# Side-chain swaps in a minibinder against a HEAT repeat protein

The target is a HEAT repeat domain-containing protein from Gammaproteobacteria.

Target sequence: MNRNEALSFLRNHQPMPDDCDLTQELIDKYDEVRKFFIANPDKEVISLFLTSYGNGDGWGVYQLVEDVFYKCHFDDVVLEIKKILENPSIADSVRYWVTQVSAAFSDSKLKKGLEISLNSENEDIRDAAQLSLDMMDN

Starting binder, 83 residues: DLKKKVQKFNRKAMRILIDKVKNDPNYDEEDLEDFAEDAREEIKELFPDELAKASDLDIERIFRGTYIDLLMMYKILVPKFHQ

Folding the sequences together gives this model.
């Protein structure tokens, strides 16, 4: 797999389909792209991964996406999380997972976006926001 | 839906894990494994009817997801609290 193929995959899956529509082939490809960018860190993919989260947990793969972000500069990741969370119109799947990821990138710049998540009509998003805010205050 | 119920449980377990790692400077991977096994057993106690209806593959994915949630949280917590 080369960089252009990996980027093209991410751009074509914004977001990934719901878990009920996943195939083993599709999720294996997503995981291959995830591993590619862990080995080849690139700040361009931060936003692409953050907006790729579909409904569900990607059969356990979405939780592992944070490993991509750990290879990037902390401030670059915080900036992209901030932009996404401050957009009130993002899909619930994206808001949920980006809110979850925020727990790993505690920074006061995320407070405004996390307050939007905390006021979501979606209980799971509200609960994830409280966890991320709790991590920030510890 | 079983997956959503377990995901909600996992977030509560992650909150408990925060306190355990914060309050125990010797908390290590063996303690995490024990906590994850306790979480798995509690899920079986909380959702027995839902688990009885699920396929073996779905159950495996659900329990793997619980472990991954706790592991990823643990990886954040140790640098934060044991440094």
């Amino acid at each position: 797999m080369n960089r252009n193929e990996a980027l093209s995959f991410l751009r074509n899956h914004q977001p990934m389909p719901d878990d009920c529509d996943l195939t083993q082939e599709l999720i294996d490809k997503y995981d291959e792209v995830r591993k590619f960018f862990i080995a080849n860190p690139d700040k361009e993919v931060i936003s692409l991964f953050l907006t790729s989260y579909g409904n569900g947990d990607g059969w356990g793969v979405y939780q592992l996406v944070e490993d991509v972000f750990y290879k990037c500069h902390f401030d670059d990741v915080v900036l992209e999380i901030k932009k996404i969370l401050e957009n009130p119109s993002i899909a619930d799947s994206v808001r949920y997972w980006v809110t979850q990821v925020s727990a790993a990138f505690s920074d006061s710049k995320l407070k405004k976006g996390l307050e939007i998540s905390l006021n979501s009509e979606n209980e799971d998003i509200r609960d994830a926001a409280q966890l991320s805010l709790d991590m920030m205050d510890n | 839906d079983l997956k959503k119920k377990v995901q909600k449980f996992n977030r509560k377990a992650m909150r408990i894990l925060i306190d355990k790692v914060k309050n125990d400077p010797n908390y290590d991977e063996e303690d995490l494994e024990d906590f994850a096994e306790d979480a798995r057993e509690e899920i079986k106690e909380l959702f027995p009817d839902e688990l009885a209806k699920a396929s073996d593959l779905d159950i495996e994915r659900i329990f793997r997801g619980t472990y991954i949630d706790l592991l990823m949280m643990y990886k954040i917590l140790v640098p934060k609290f044991h440094q």

All structures here are computed, and every effect on binding is a prediction drawn from them rather than a measurement.

## Variant 1: R to L at position 11, I to L at position 18

With these swaps introduced, the binder's predicted affinity for the target falls sharply. In the binder's first helix, R11 forms salt bridges with target D124 and D127 and a hydrogen bond to Y96. Leucine keeps only the packing against D127. Position 18 still meets target M135, so removing a positive charge from an acidic patch is the likelier cause.

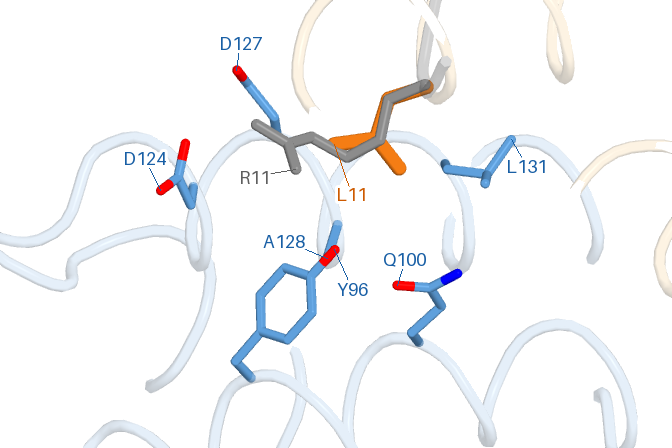
R to L at position 11, with the old side chain gray, the new one orange, and target residues including Y96, D124 and D127 blue. Each close-up shows one of several predicted models, with close polar atoms joined by dashes; some don't hold up in repeat predictions, and the text doesn't count them.

## Variant 2: M to I at position 14, I to V at position 76, F to T at position 81

With these three swaps, the binder's modelled hold on the target loosens. Position 14 remains marginal and V76 still rests on target A104, but T81 gives up the contact with target N138. Binder I18 and K80 also lose interactions with target M135, suggesting that smaller side chains in the fourth helix cover this area less well.

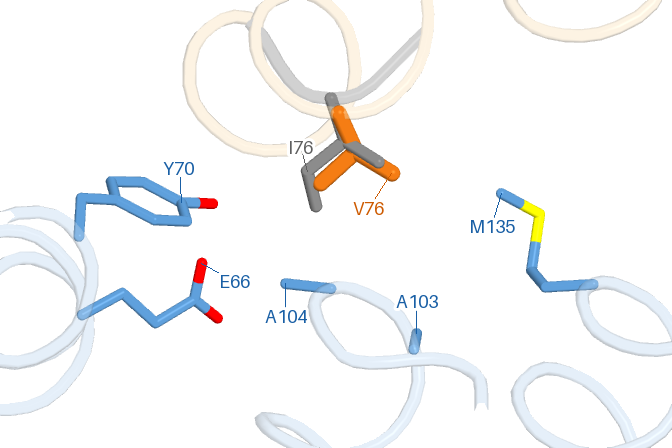
I to V at position 76, with target A103, A104 and M135.

## Variant 3: D to S at position 1, E to D at position 30, I to Y at position 76

As a result of these swaps, predicted affinity is lost. Positions 1 and 30 make no lasting contact with the target. Y76 keeps target A104 and reaches M135, while binder L77 loses its own contact with M135. The large ring may be displacing a neighbor more than adding to the interface.

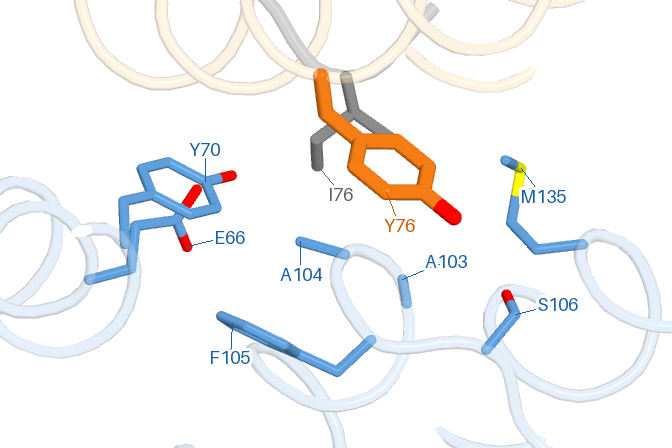
I to Y at position 76, with target E66, A104 and M135.

## Variant 4: I to T at position 18, K to V at position 80

With this pair introduced, computed affinity falls steeply, and the binder cannot be placed reliably on the target. In the parent sequence, I18 and K80 both lie against target M135, and K80 hydrogen-bonds to the backbone of target M135 and N138. Valine's side chain cannot donate such bonds and threonine offers less nonpolar surface, so either swap could contribute.

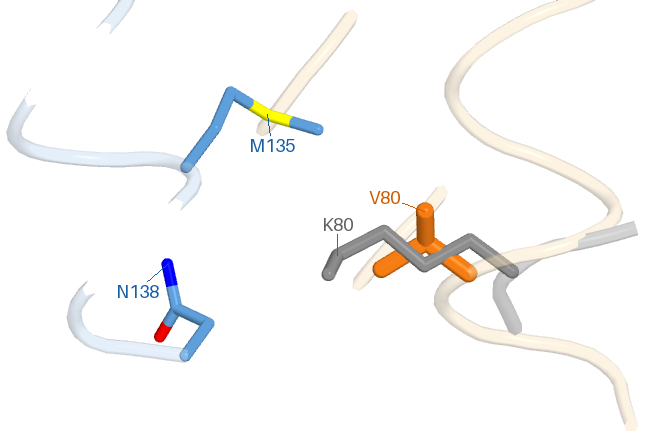
K to V at position 80, with target M135 and N138.

## Variant 5: M to F at position 73, K to I at position 80

With these swaps, the predicted hold loosens greatly. F73 covers target L131 and M135 as methionine does. I80, however, only grazes M135 and makes neither of lysine's hydrogen bonds. This points to a need for the long, amine-tipped side chain at position 80, although a cost from the rigid ring at 73 cannot be excluded.

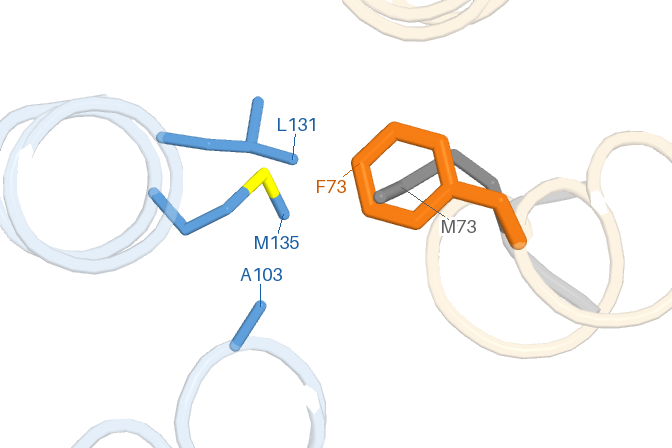
M to F at position 73, with target A103, L131 and M135.

## Variant 6: K to R at position 3, R to F at position 11, R to M at position 61

As a result of these swaps, much of the expected affinity is lost, and no dependable bound arrangement emerges. The parent sequence pairs K3 with target D19 and D57, R11 with target D124 and D127, and R61 with target W59. Position 3 keeps its charge, so removing two arginines from a binder facing an acidic surface seems the more probable cause.

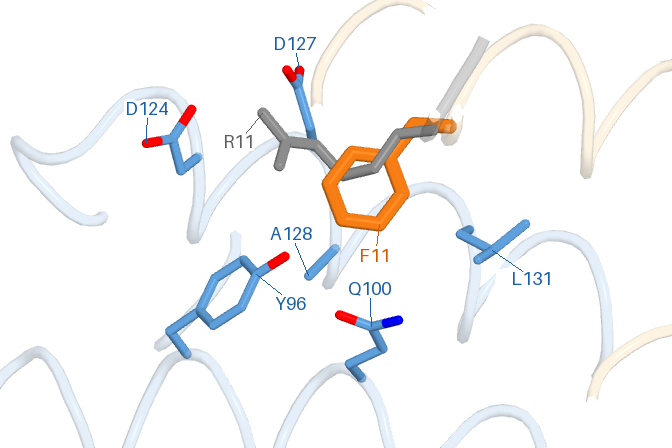
R to F at position 11, with target Y96, D124 and D127.

## Variant 7: D to S at position 1, I to H at position 76, P to M at position 79

With these swaps introduced, predicted affinity rises. H76 retains the packing on target A104 and adds hydrogen bonds to the backbone of A103 and A104. M79 reaches target Y70, whereas proline has no stable partner, and removing proline may also steady the fourth helix. S1 stays off the interface, so the gain probably comes from position 76, 79 or both. All three swaps pass into the parent sequence, its first change from the start.

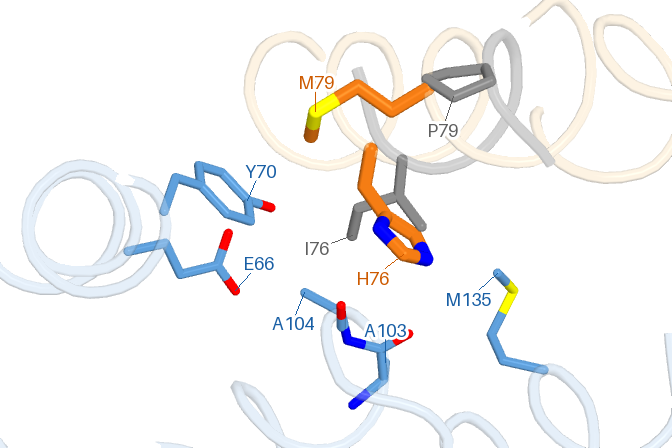
I to H at position 76 and P to M at position 79, with target Y70, A103 and A104.

## Variant 8: K to Y at position 3, R to Q at position 61, K to N at position 75

With these swaps, the modelled hold becomes far looser than that of the new parent sequence. Y3 lies against target G56 and D57 but forfeits the salt bridges to D19 and D57. N75 loses the bridge to target D67, and Q61 hardly reaches target W59. Three positive charges disappear together, and new packing elsewhere apparently cannot compensate.

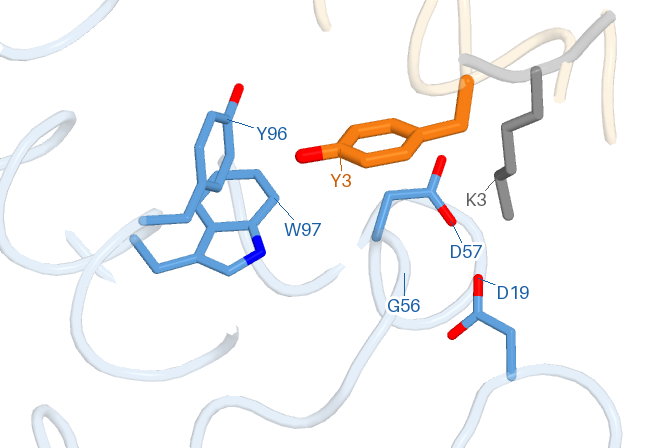
K to Y at position 3, with target D19, G56 and D57.

## Variant 9: R to Q at position 61, I to V at position 68, M to F at position 72

These swaps cost a great deal of predicted affinity. All three sit on the binder's fourth helix. Q61 again only brushes target W59, the shorter V68 loses target G60 and L64, and F72 also leaves L64. The salt bridge from binder K75 to target D67 goes too, suggesting a poorer fit along several turns of the helix.

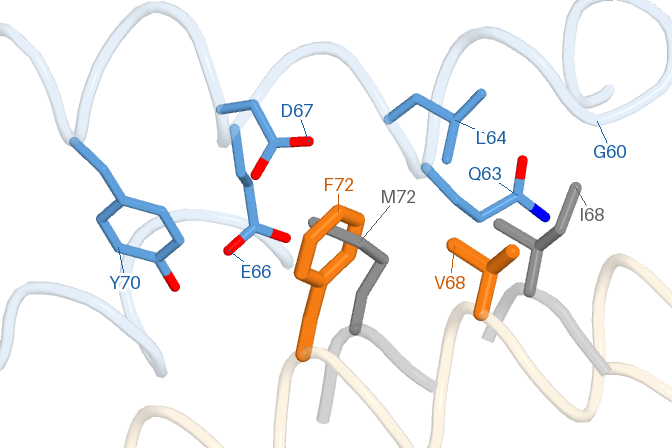
M to F at position 72 and I to V at position 68, with target G60, Q63 and L64.

## Variant 10: Q to R at position 7, M to F at position 14, M to F at position 72

With these swaps introduced, computed affinity falls sharply. R7 gains a salt bridge to target D124, but binder K4 and R11 both lose theirs, so the added arginine may simply compete for an occupied partner. F14 settles on target L131 and F72 extends to target D67. Those extra contacts do not reveal whether the rings help or hinder.

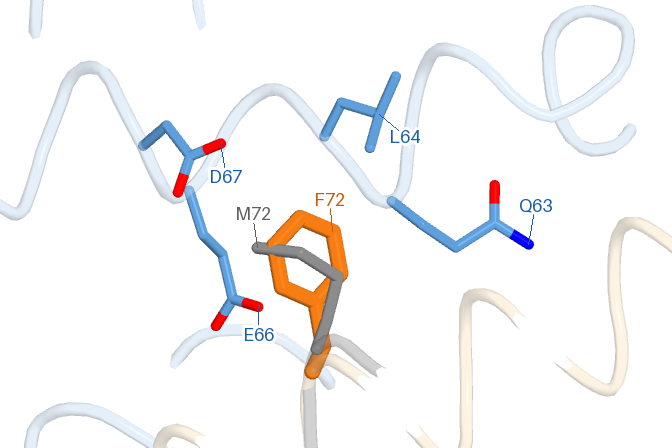
M to F at position 72, with target Q63, L64, E66 and D67.

## Variant 11: I to L at position 18, R to F at position 61

With this pair, the expected hold loosens greatly. L18 keeps target M135 and adds N138, although binder K80 stops packing against M135. F61 loses target W59 altogether. A flexible, positively charged arginine can lie along a tryptophan ring, which may explain why neither phenylalanine nor glutamine reproduces its contact.

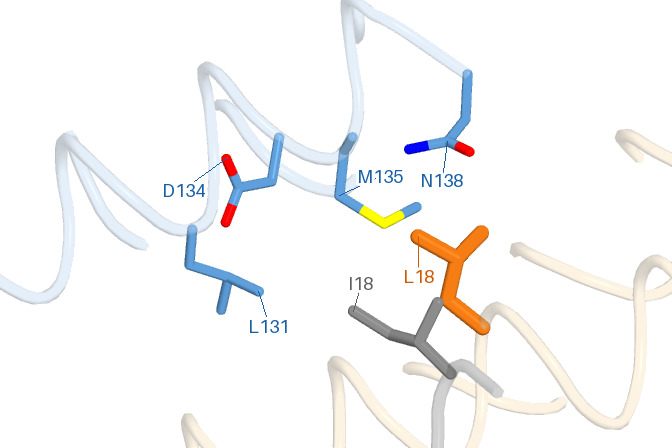
I to L at position 18, with target L131, M135 and N138.

## Variant 12: K to H at position 8, M to S at position 14, F to L at position 81

As a result of these swaps, much predicted affinity is lost. H8, shorter than lysine and mostly neutral, drops the salt bridge to target E123. S14 and L81 have no lasting target contact, and binder K80 no longer rests against target M135 and N138. Both contacting helices are affected, so the cost cannot be assigned to one swap.

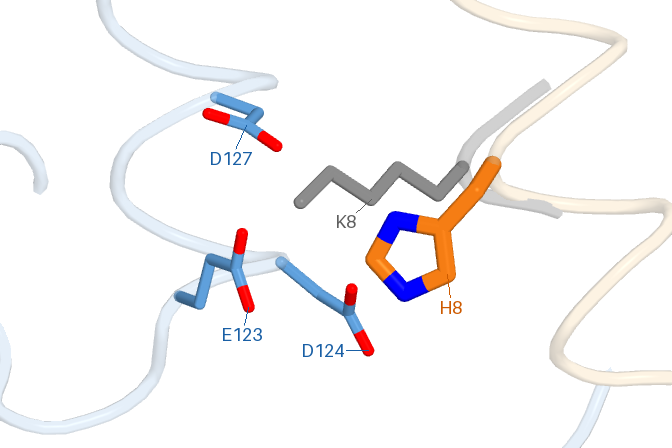
K to H at position 8, with target E123, D124 and D127.

## Variant 13: M to R at position 14, L to E at position 77, K to G at position 80

With these swaps introduced, modelled affinity falls steeply, and the binder's placement becomes uncertain. In the parent sequence, M14 skims target Q100 and L131, while L77 and K80 meet target M135. Plausibly, new charges sit poorly beside these nonpolar side chains, and glycine both removes lysine's contacts and weakens the helix.

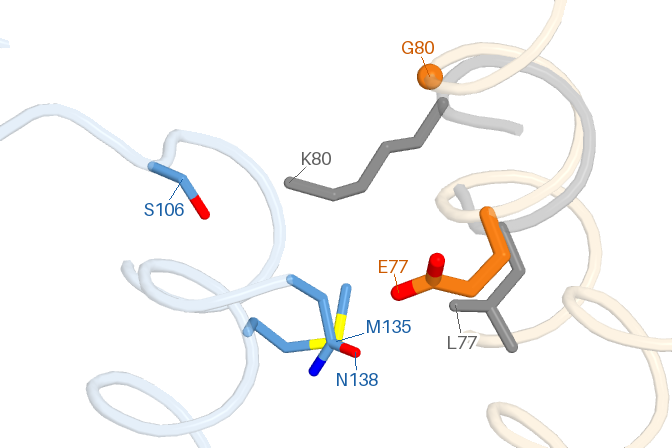
K to G at position 80 and L to E at position 77, overlaid on the parent sequence's pose, with target S106, M135 and N138.

## Variant 14: R to Y at position 11, G to S at position 65

With these swaps, the predicted hold loosens. Y11 hydrogen-bonds to target Y96 and Q100 and lies against D127, A128 and L131, while S65 bonds to target Q63. Yet arginine's salt bridges to target D124 and D127 are gone, and binder R15, M72 and K80 each lose some packing. Neutral contacts seem an incomplete substitute for charge at position 11.

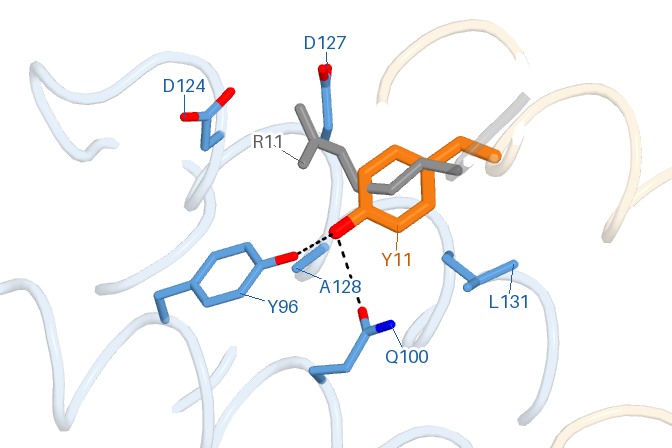
R to Y at position 11, with target Y96, Q100, D124 and D127.

## Variant 15: V to I at position 6, I to L at position 68

As a result of these swaps, predicted affinity is gained. Position 6 stays off the interface, and L68 touches target G60 and Q63 without adding a partner. The gains appear further along the fourth helix: M72 reaches target E66 and W97, and H76 trades its bond to target A103 for one to E66. Subtle reseating of the helices may be responsible, through either swap. Both join the parent sequence.

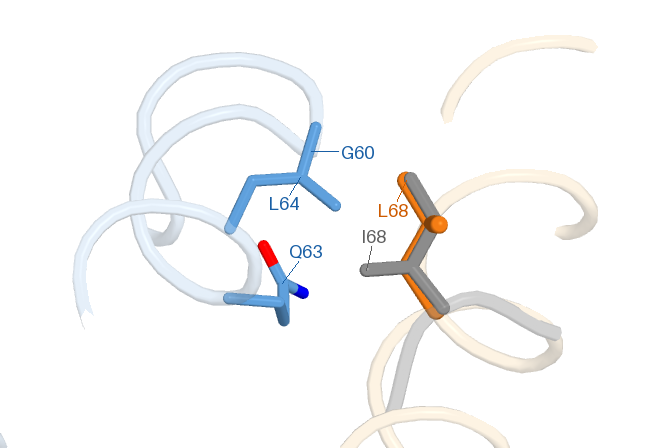
I to L at position 68, with target G60, Q63 and L64.

## Variant 16: L to F at position 2, A to S at position 52

With this pair introduced, computed affinity holds roughly steady. Position 2 in the binder's first helix and position 52 in its third have no persistent target contact before or after, which fits the lack of a clear effect. Neither swap is kept.

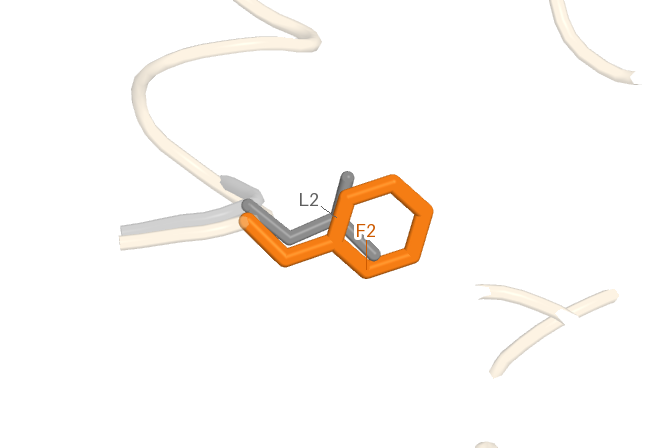
L to F at position 2, with no target residue near enough to show.

## Variant 17: K to R at position 75, L to S at position 77

With these swaps, the modelled hold tightens. R75 preserves the salt bridge to target D67, now with a broader charged group. S77 largely withdraws from target M135, while binder F81 settles onto M135 and N138, perhaps using the space that leucine vacates. Binder K8 loses its bridge to target E123 despite the overall gain. The two swaps are not tested separately, and both are kept.

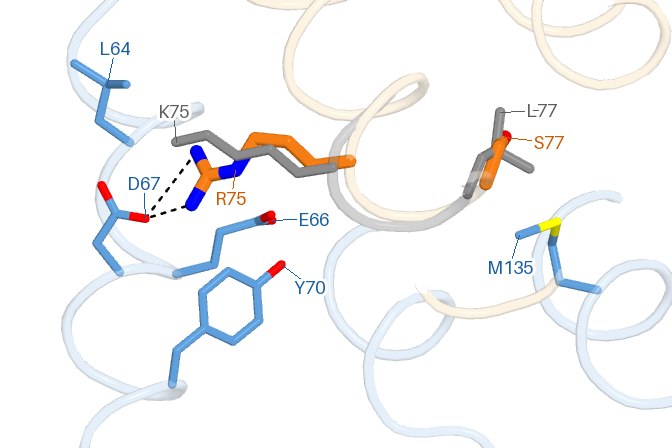
K to R at position 75 and L to S at position 77, with target D67, Y70 and M135.

## The final design and what the target wants

Variant 17 is the best design overall, with a predicted affinity far above that of the start. It carries S1, I6, L68, R75, H76, S77 and M79.

Final sequence: SLKKKIQKFNRKAMRILIDKVKNDPNYDEEDLEDFAEDAREEIKELFPDELAKASDLDIERIFRGTYLDLLMMYRHSVMKFHQ

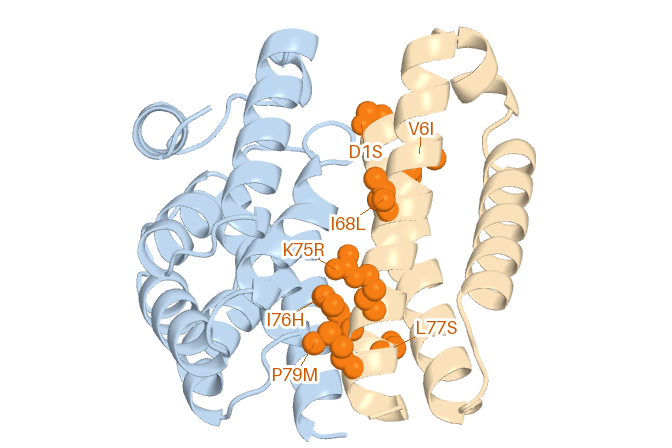
The final complex, with the target pale blue, the binder pale orange and side chains that differ from the start as orange spheres.

The predictions favor positive charges facing the target's acidic residues. On the binder's first helix, R11 engages target D127, Y96 and Q100, and R15 bridges target D127 and D134. On the fourth, R75 pairs with target D67, and R61 lies against target W59.

They also favor flexible nonpolar side chains along the fourth helix: L68 on target G60, Q63 and L64, M72 on target Q63, W97 and Q100, and M79 on target Y70. Position 76 appears to suit histidine, which both packs on target A104 and bonds to E66. Binder I18, M73 and F81 cover the target's L131 and M135 patch, with K80 bonding to the adjoining target backbone and a small serine at position 77.

The predictions discourage replacing binder R11, R61 or K80 with neutral residues, putting phenylalanine at position 72, shrinking F81, or crowding target D124 with another arginine. Because every variant combines swaps, these preferences for individual positions remain inferences.